Biochemist: Which surface of the target, tubulin-specific chaperone A from Tilletia, does this 71-residue minibinder cover?

The target sequence is: MSANILRQLKIKTGVVSRLIKEETSYEKEAEKQEAHIQSLIQKGEDEWTINKQKQVLKESRDMIPDTTRRLTAAVSDLELVLEGLDEEASQSNEAQAARETLKEAAKARQEAGGPSAE

The starting binder is: MTLEEFIDEKFVLLDENEDFQFSPETIELIDEEYDEVKREAAESSGRNRRYWRYMYRLLKELRRKIEKRNQ

The predicted pose of the binder on its target:
């Protein structure tokens, strides 16, 4: 059993896990910014101020598909490592943790918004 | 090893042992990376900015966890 491959699994699992959290974080930031902008509109704030906040919202929204793309790549990378394991490494705690994290990623992807017509 | 993997290795080390603390030398390296990544996030644009903004958030969280550990 190669200690190097198990360490690689731990690190790549962490990358996937953190990208899941980051995707949620940007989604929440965008929701908060949308509510903020609606509040400014209702208070009658000037258009220049509202447009500045819309630009902030756009930047946060742009982070979501970018983070999703990085998550998809990280998932594929971790899956490739798992496919290459020998039987002993495949039975490791690190491999089991990786599989659990991939299930979480798949669930988050489903909830985040495949259209119903998938 | 990518920068993201470097950062995650540090998270792994902290998570493996609740009492683990990085040496002052390692903390200095992390702080140097943080300063450089912060600058890149501020100065870059487009896809580069989104990459560096993500790295910056990771390093901020890592530094917070190190500080909590040292309290």
């Amino acid at each position: 059993m190669s200690a190097n491959i198990l360490r690689q699994l731990k690190i790549k699992t962490g990358v996937v896990s953190r990208l899941i959290k980051e995707e949620t974080s940007y989604e929440k930031e965008a929701e908060k910014q949308e509510a903020h902008i609606q509040s400014l509109i209702q208070k009658g704030e000037d258009e220049w101020t509202i447009n500045k906040q819309k630009q902030v919202l756009k930047e946060s929204r742009d982070m979501i598909p970018d983070t999703t793309r990085r998550l998809t790549a990280a998932v594929s990378d971790l899956e490739l490592v798992l496919e290459g394991l020998d039987e002993e490494a495949s039975q490791s705690n690190e491999a089991q943790a990786a599989r659990e994290t991939l299930k979480e990623a798949a669930k988050a992807r489903q909830e985040a918004g495949g259209p119903s017509a998938e | 090893m990518t920068l993201e993997e470097f950062i995650d290795e540090k998270f792994v080390l902290l998570d493996e042992n609740e009492d683990f603390q990085f040496s002052p030398e390692t903390i200095e390296l992390i702080d140097e990376e943080y300063d450089e990544v912060k600058r890149e996030a501020a100065e870059s644009s487009g896809r580069n900015r989104r990459y560096w903004r993500y790295m910056y958030r990771l390093l901020k969280e890592l530094r917070r966890k190190i500080e909590k550990r040292n309290q």

Structural biologist: Its first and third helices lie across a helical surface where charged side chains surround a few hydrophobic ones. All the structures and binding effects we discuss are computed, and none is measured.

Biochemist: With the starting binder as our template, the best design so far, what does Glu61Gln do in the first round?

Structural biologist: It is predicted to boost binding and joins the template. In helix 3, the glutamate has no stable partner, while glutamine grazes the target's Glu22. Removing a negative charge near that acid plausibly eases repulsion. The target's Arg7 also switches its salt bridge from binder Glu9 to Glu16.

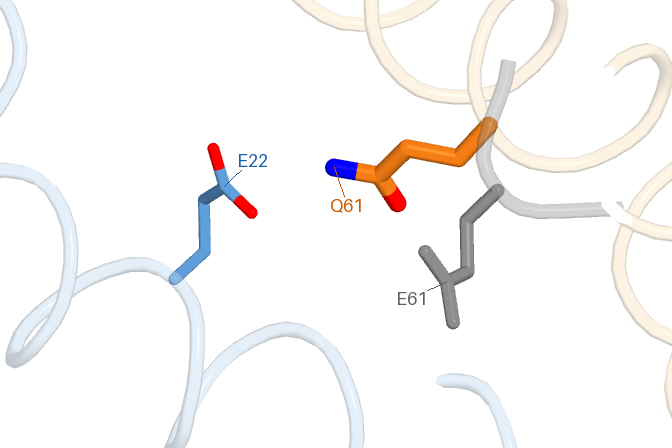
Glu61Gln beside target Glu22, with the old side chain gray, the new one orange and target residues blue. Dashes in these pictures mark polar contacts in a single prediction; a bond that most other predictions lack is treated as absent in the text.

Biochemist: What about Glu32Asn?

Structural biologist: Predicted binding is essentially unchanged, so the template keeps Glu32. Neither side chain at this helix 2 position makes a lasting contact with the target.

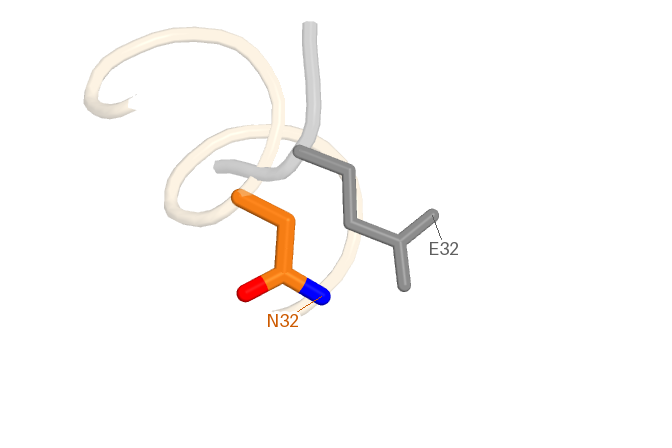
Glu32Asn, with no target residue near enough to draw.

Biochemist: How does Tyr54Phe fare?

Structural biologist: It is predicted to diminish binding. Tyr54, in helix 3, rests against the target's Leu19, Glu22 and Arg70, whereas the variant cannot be placed reliably. Only the hydroxyl is removed, which suggests that a polar tip suits those charged neighbors.

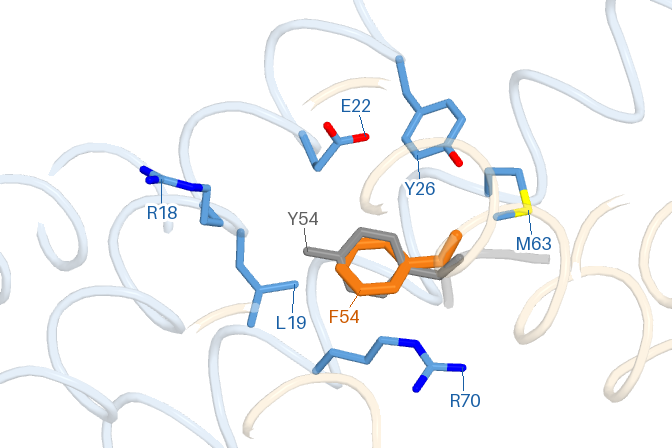
Tyr54Phe among target residues including Leu19, Glu22 and Arg70.

Biochemist: And Glu16Asp, in helix 1?

Structural biologist: That change is predicted to diminish binding sharply. Glu16 forms salt bridges with both Arg7 and Lys10 of the target, and the aspartate version has no dependable pose. The charge is the same, so the likely problem is reach: aspartate is one methylene shorter.

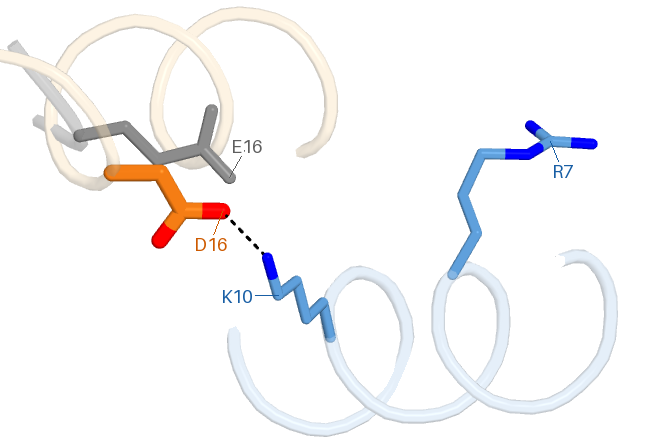
Glu16Asp with target Arg7 and Lys10.

Biochemist: What happens with Leu13Glu?

Structural biologist: It is predicted to boost binding greatly and is carried forward alongside Gln61. In helix 1, leucine lies against the target's Arg7, while glutamate only brushes it. Binder Glu9 regains its bridge to that arginine, and binder Arg53 and Arg57 gain, respectively, packing on target Met63 and a hydrogen bond to target Tyr26. Meanwhile, binder Glu4 and Glu5 lose contacts with target Val15, Ile11 and Lys12. Extra negative charge may suit this basic patch, though Glu13 forms no salt bridge itself.

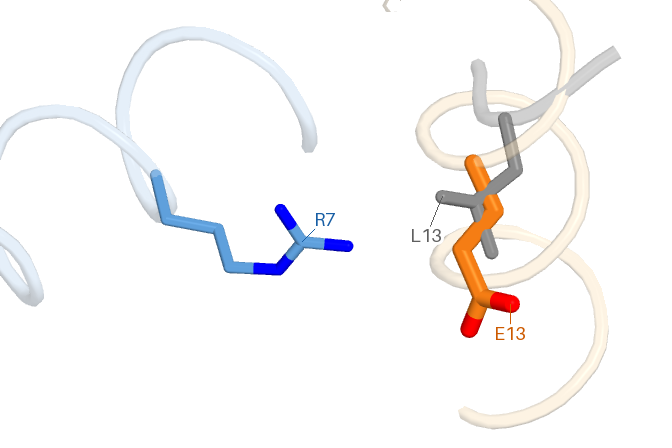
Leu13Glu next to target Arg7.

Biochemist: On that template, what does Phe11Ile do?

Structural biologist: It is predicted to diminish binding severely. The helix 1 phenylalanine lies against the target's Arg18, and with isoleucine no convincing complex emerges. A flat ring probably offers arginine a better surface than a branched chain does.

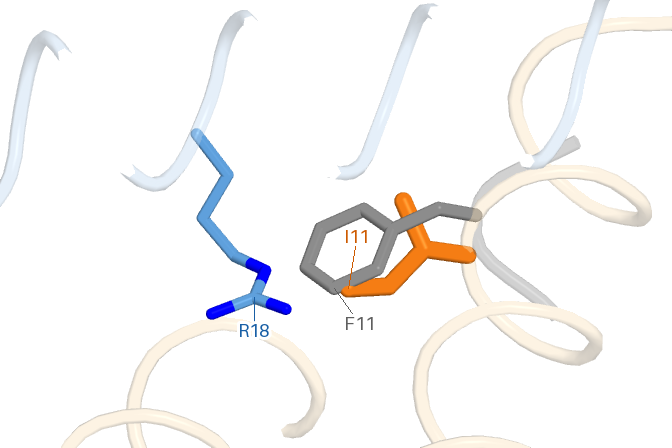
Phe11Ile beside target Arg18.

Biochemist: How about Leu58Trp, in helix 3?

Structural biologist: Binding is predicted to diminish greatly. Leucine only skims the target's Arg18, and the tryptophan variant has no reliable placement. A light contact need not mean spare room, and the indole may simply be too bulky.

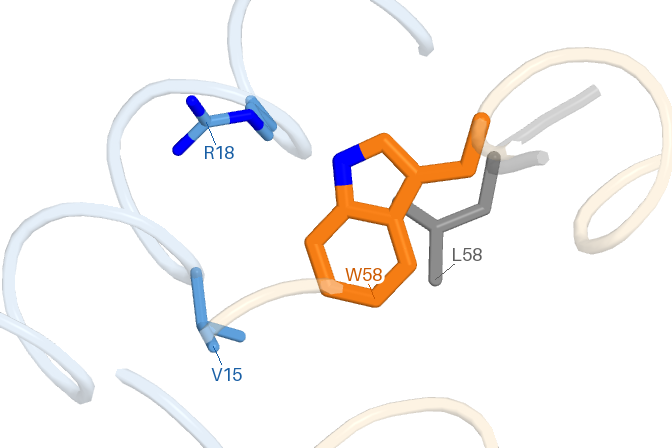
Leu58Trp with target Val15 and Arg18.

Biochemist: What comes of Ser23Ala?

Structural biologist: It leaves predicted binding about level, and Ser23 stays. This binder position is in a loop, where neither residue consistently touches the target.

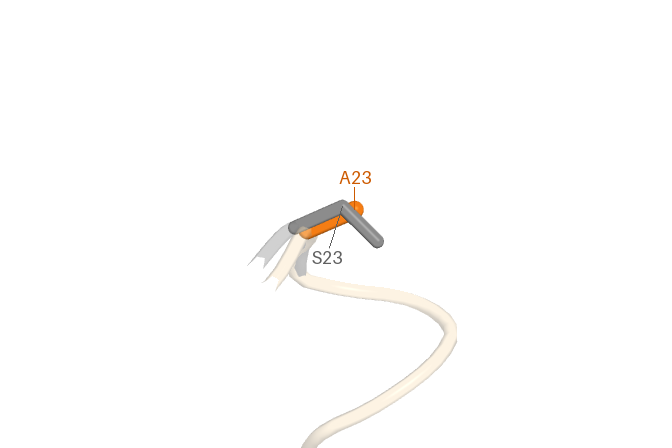
Ser23Ala, with no target residue within drawing distance.

Biochemist: And the round with Arg49Asp?

Structural biologist: The change is predicted to diminish binding. Arg49, in helix 3, pairs with the target's Glu59, while aspartate finds no partner. Binder Arg50 gains a bridge to target Asp62, and binder Arg53 packs against target Glu59, but these apparently do not offset reversing the charge beside an acidic patch.

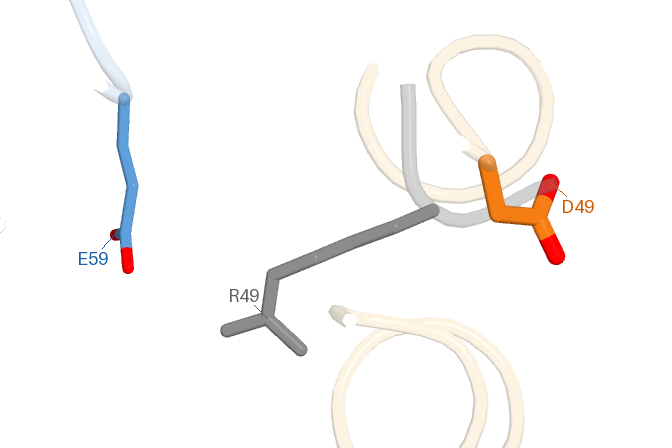
Arg49Asp near target Glu59.

Biochemist: Further along that helix, what does Arg57Tyr do?

Structural biologist: It too is predicted to diminish binding. Arg57 bridges the target's Glu22 and Glu29, hydrogen-bonds to its Ser25 and Tyr26, and packs against its Glu22 and Tyr26. Tyrosine keeps the Glu22 packing and bonds to that residue's backbone, but forms neither bridge. Binder Gln61 also loses a hydrogen bond to target Glu22. New contacts from binder Arg53 and Tyr54 seem insufficient to compensate.

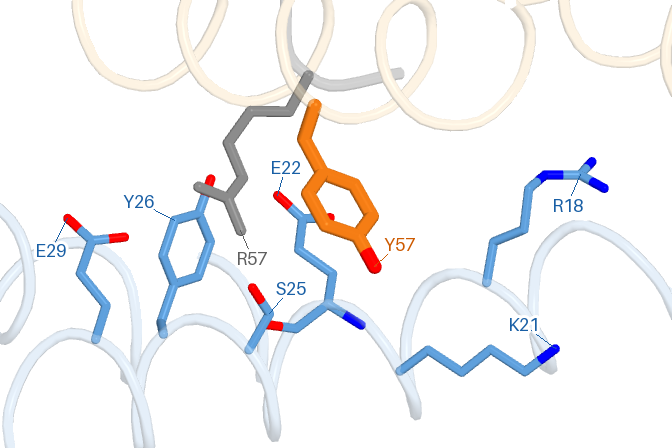
Arg57Tyr among target residues including Glu22, Ser25, Tyr26 and Glu29.

Biochemist: And Arg57Leu?

Structural biologist: That is predicted to diminish binding steeply. Leucine still rests on the target's Glu22 and Tyr26, but the position's salt bridges and hydrogen bonds all disappear. Elsewhere, binder Leu58 settles against target Arg18 and binder Asp8 leaves target Val15. Together, the two replacements suggest that packing alone is inadequate here.

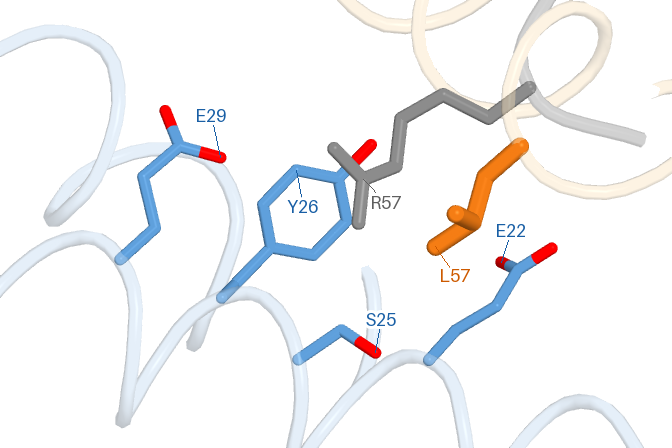
Arg57Leu with target Glu22, Ser25, Tyr26 and Glu29.

Biochemist: Back in helix 1, how does Phe11Gln do?

Structural biologist: Binding is predicted to diminish greatly. The ring that meets the target's Arg18 is gone, and the pose becomes uncertain. A flexible polar chain seems no better a substitute than isoleucine.

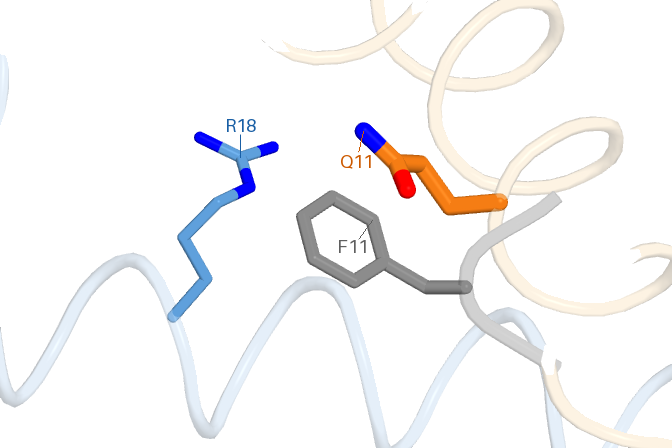
Phe11Gln beside target Arg18.

Biochemist: What is the effect of Glu9Tyr?

Structural biologist: It is predicted to diminish binding sharply. This helix 1 position trades its salt bridge with the target's Arg7 for a hydrogen bond to target Gln8 and packing on target Ile11. The charge pair appears to be worth more than both.

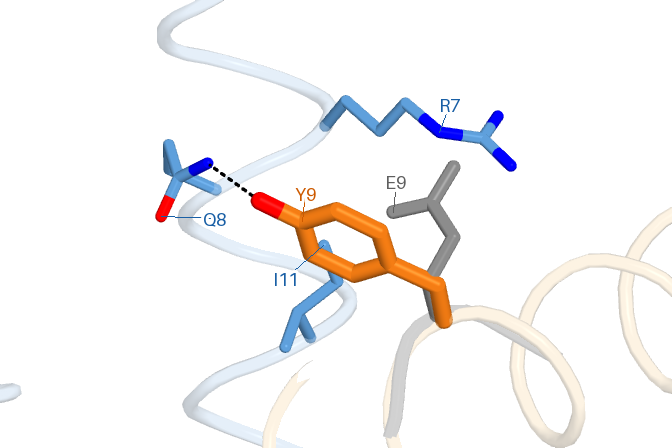
Glu9Tyr with target Arg7, Gln8 and Ile11.

Biochemist: What about Arg53Pro?

Structural biologist: This change is predicted to diminish binding severely. Proline retains contact with the target's Met63 but loses arginine's bridge to target Glu59. Lacking a backbone amide hydrogen, it may also disturb helix 3; this round cannot separate the two effects. Binder Arg50 picks up a bridge to target Asp62.

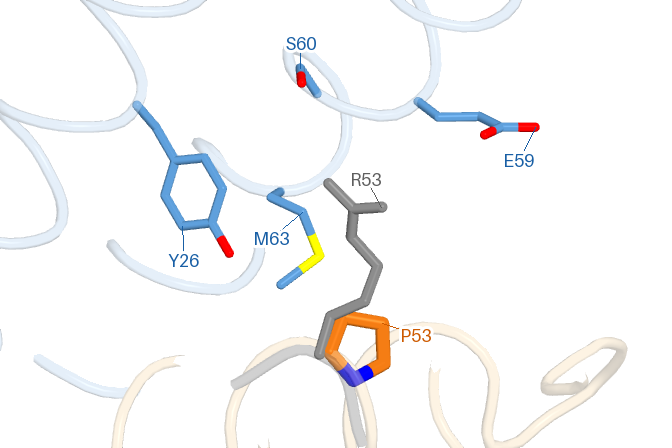
Arg53Pro with target Tyr26, Glu59, Ser60 and Met63.

Biochemist: How does Arg50Ser turn out?

Structural biologist: It is predicted to diminish binding. From helix 3, Arg50 stretches over the target's Asp62, Met63 and Asp66, whereas serine reaches only Asp66. The lost packing probably outweighs any relief from removing a positive charge near target Arg69.

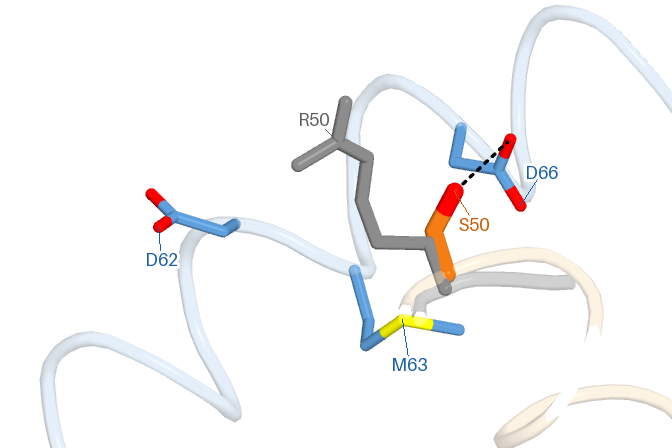
Arg50Ser with target Asp62, Met63 and Asp66.

Biochemist: What does Phe11His give?

Structural biologist: It is predicted to diminish binding greatly, with no trustworthy pose. Histidine is aromatic, but smaller and more polar than phenylalanine. Taken with isoleucine and glutamine, it suggests that the spot beside the target's Arg18 prefers a ring that is also hydrophobic.

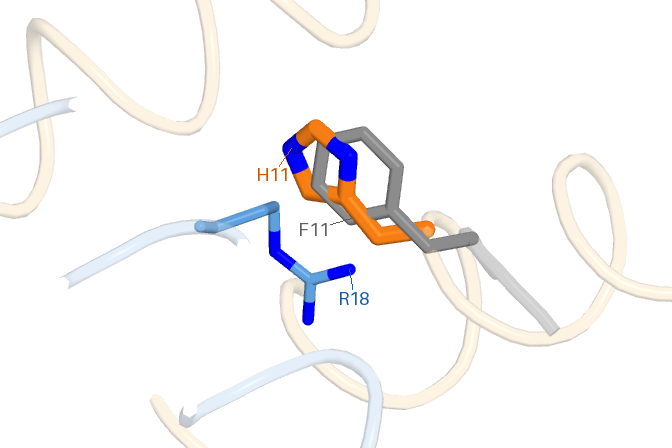
Phe11His laid onto the earlier design's pose, beside target Arg18.

Biochemist: And Glu9Asp?

Structural biologist: Binding is predicted to diminish steeply. Yet aspartate keeps the bridge to the target's Arg7, and binder Val12 gains packing on that same arginine. The contacts do not explain this result.

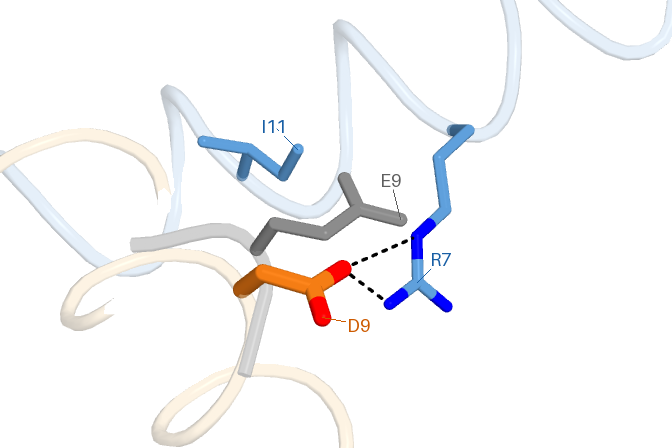
Glu9Asp with target Arg7 and Ile11.

Biochemist: Which design comes out best overall?

Structural biologist: The template carrying Leu13Glu/Glu61Gln. Together, these changes are predicted to boost binding greatly over the start, and the interface is modelled with confidence.

Its sequence is: MTLEEFIDEKFVELDENEDFQFSPETIELIDEEYDEVKREAAESSGRNRRYWRYMYRLLKQLRRKIEKRNQ

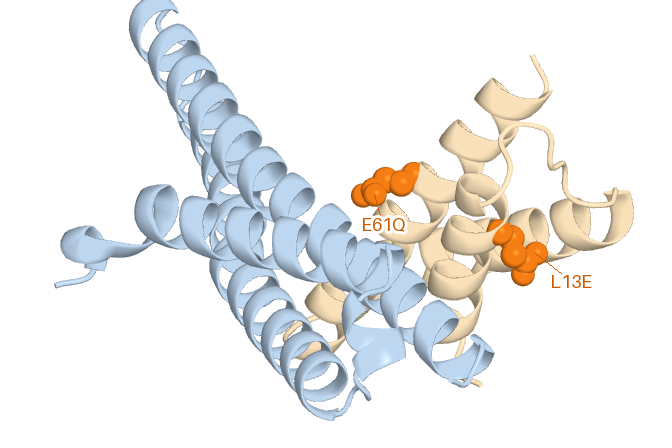
The whole final complex, with the target pale blue, the binder pale orange and the Leu13Glu/Glu61Gln side chains as orange spheres.

Biochemist: So what does this target want from a binder?

Structural biologist: The predictions favor an acidic helix 1 facing the target's Arg7, Lys10 and Arg18. Binder Asp8, Glu9 and Glu16 supply the salt bridges, with glutamate also preferred over leucine at 13. Binder Phe11 lays a hydrophobic ring against target Arg18, and binder Val12 packs on target Lys10 and Ile11.

On helix 3, they favor arginines: at 49 and 53 for the target's Glu59, at 50 to cover its Asp62, Met63 and Asp66, and at 57 for its Glu22 and Glu29. Binder position 54 prefers tyrosine, against target Leu19 and Arg70, and position 61 a neutral amide beside target Glu22.

They argue against shortening the binder's glutamates at 9 and 16, giving up its salt bridges, replacing Phe11, removing the Tyr54 hydroxyl, or introducing serine at 50, proline at 53 or tryptophan at 58. Matching charge is a useful guide on this surface, but side-chain length and shape appear to matter too.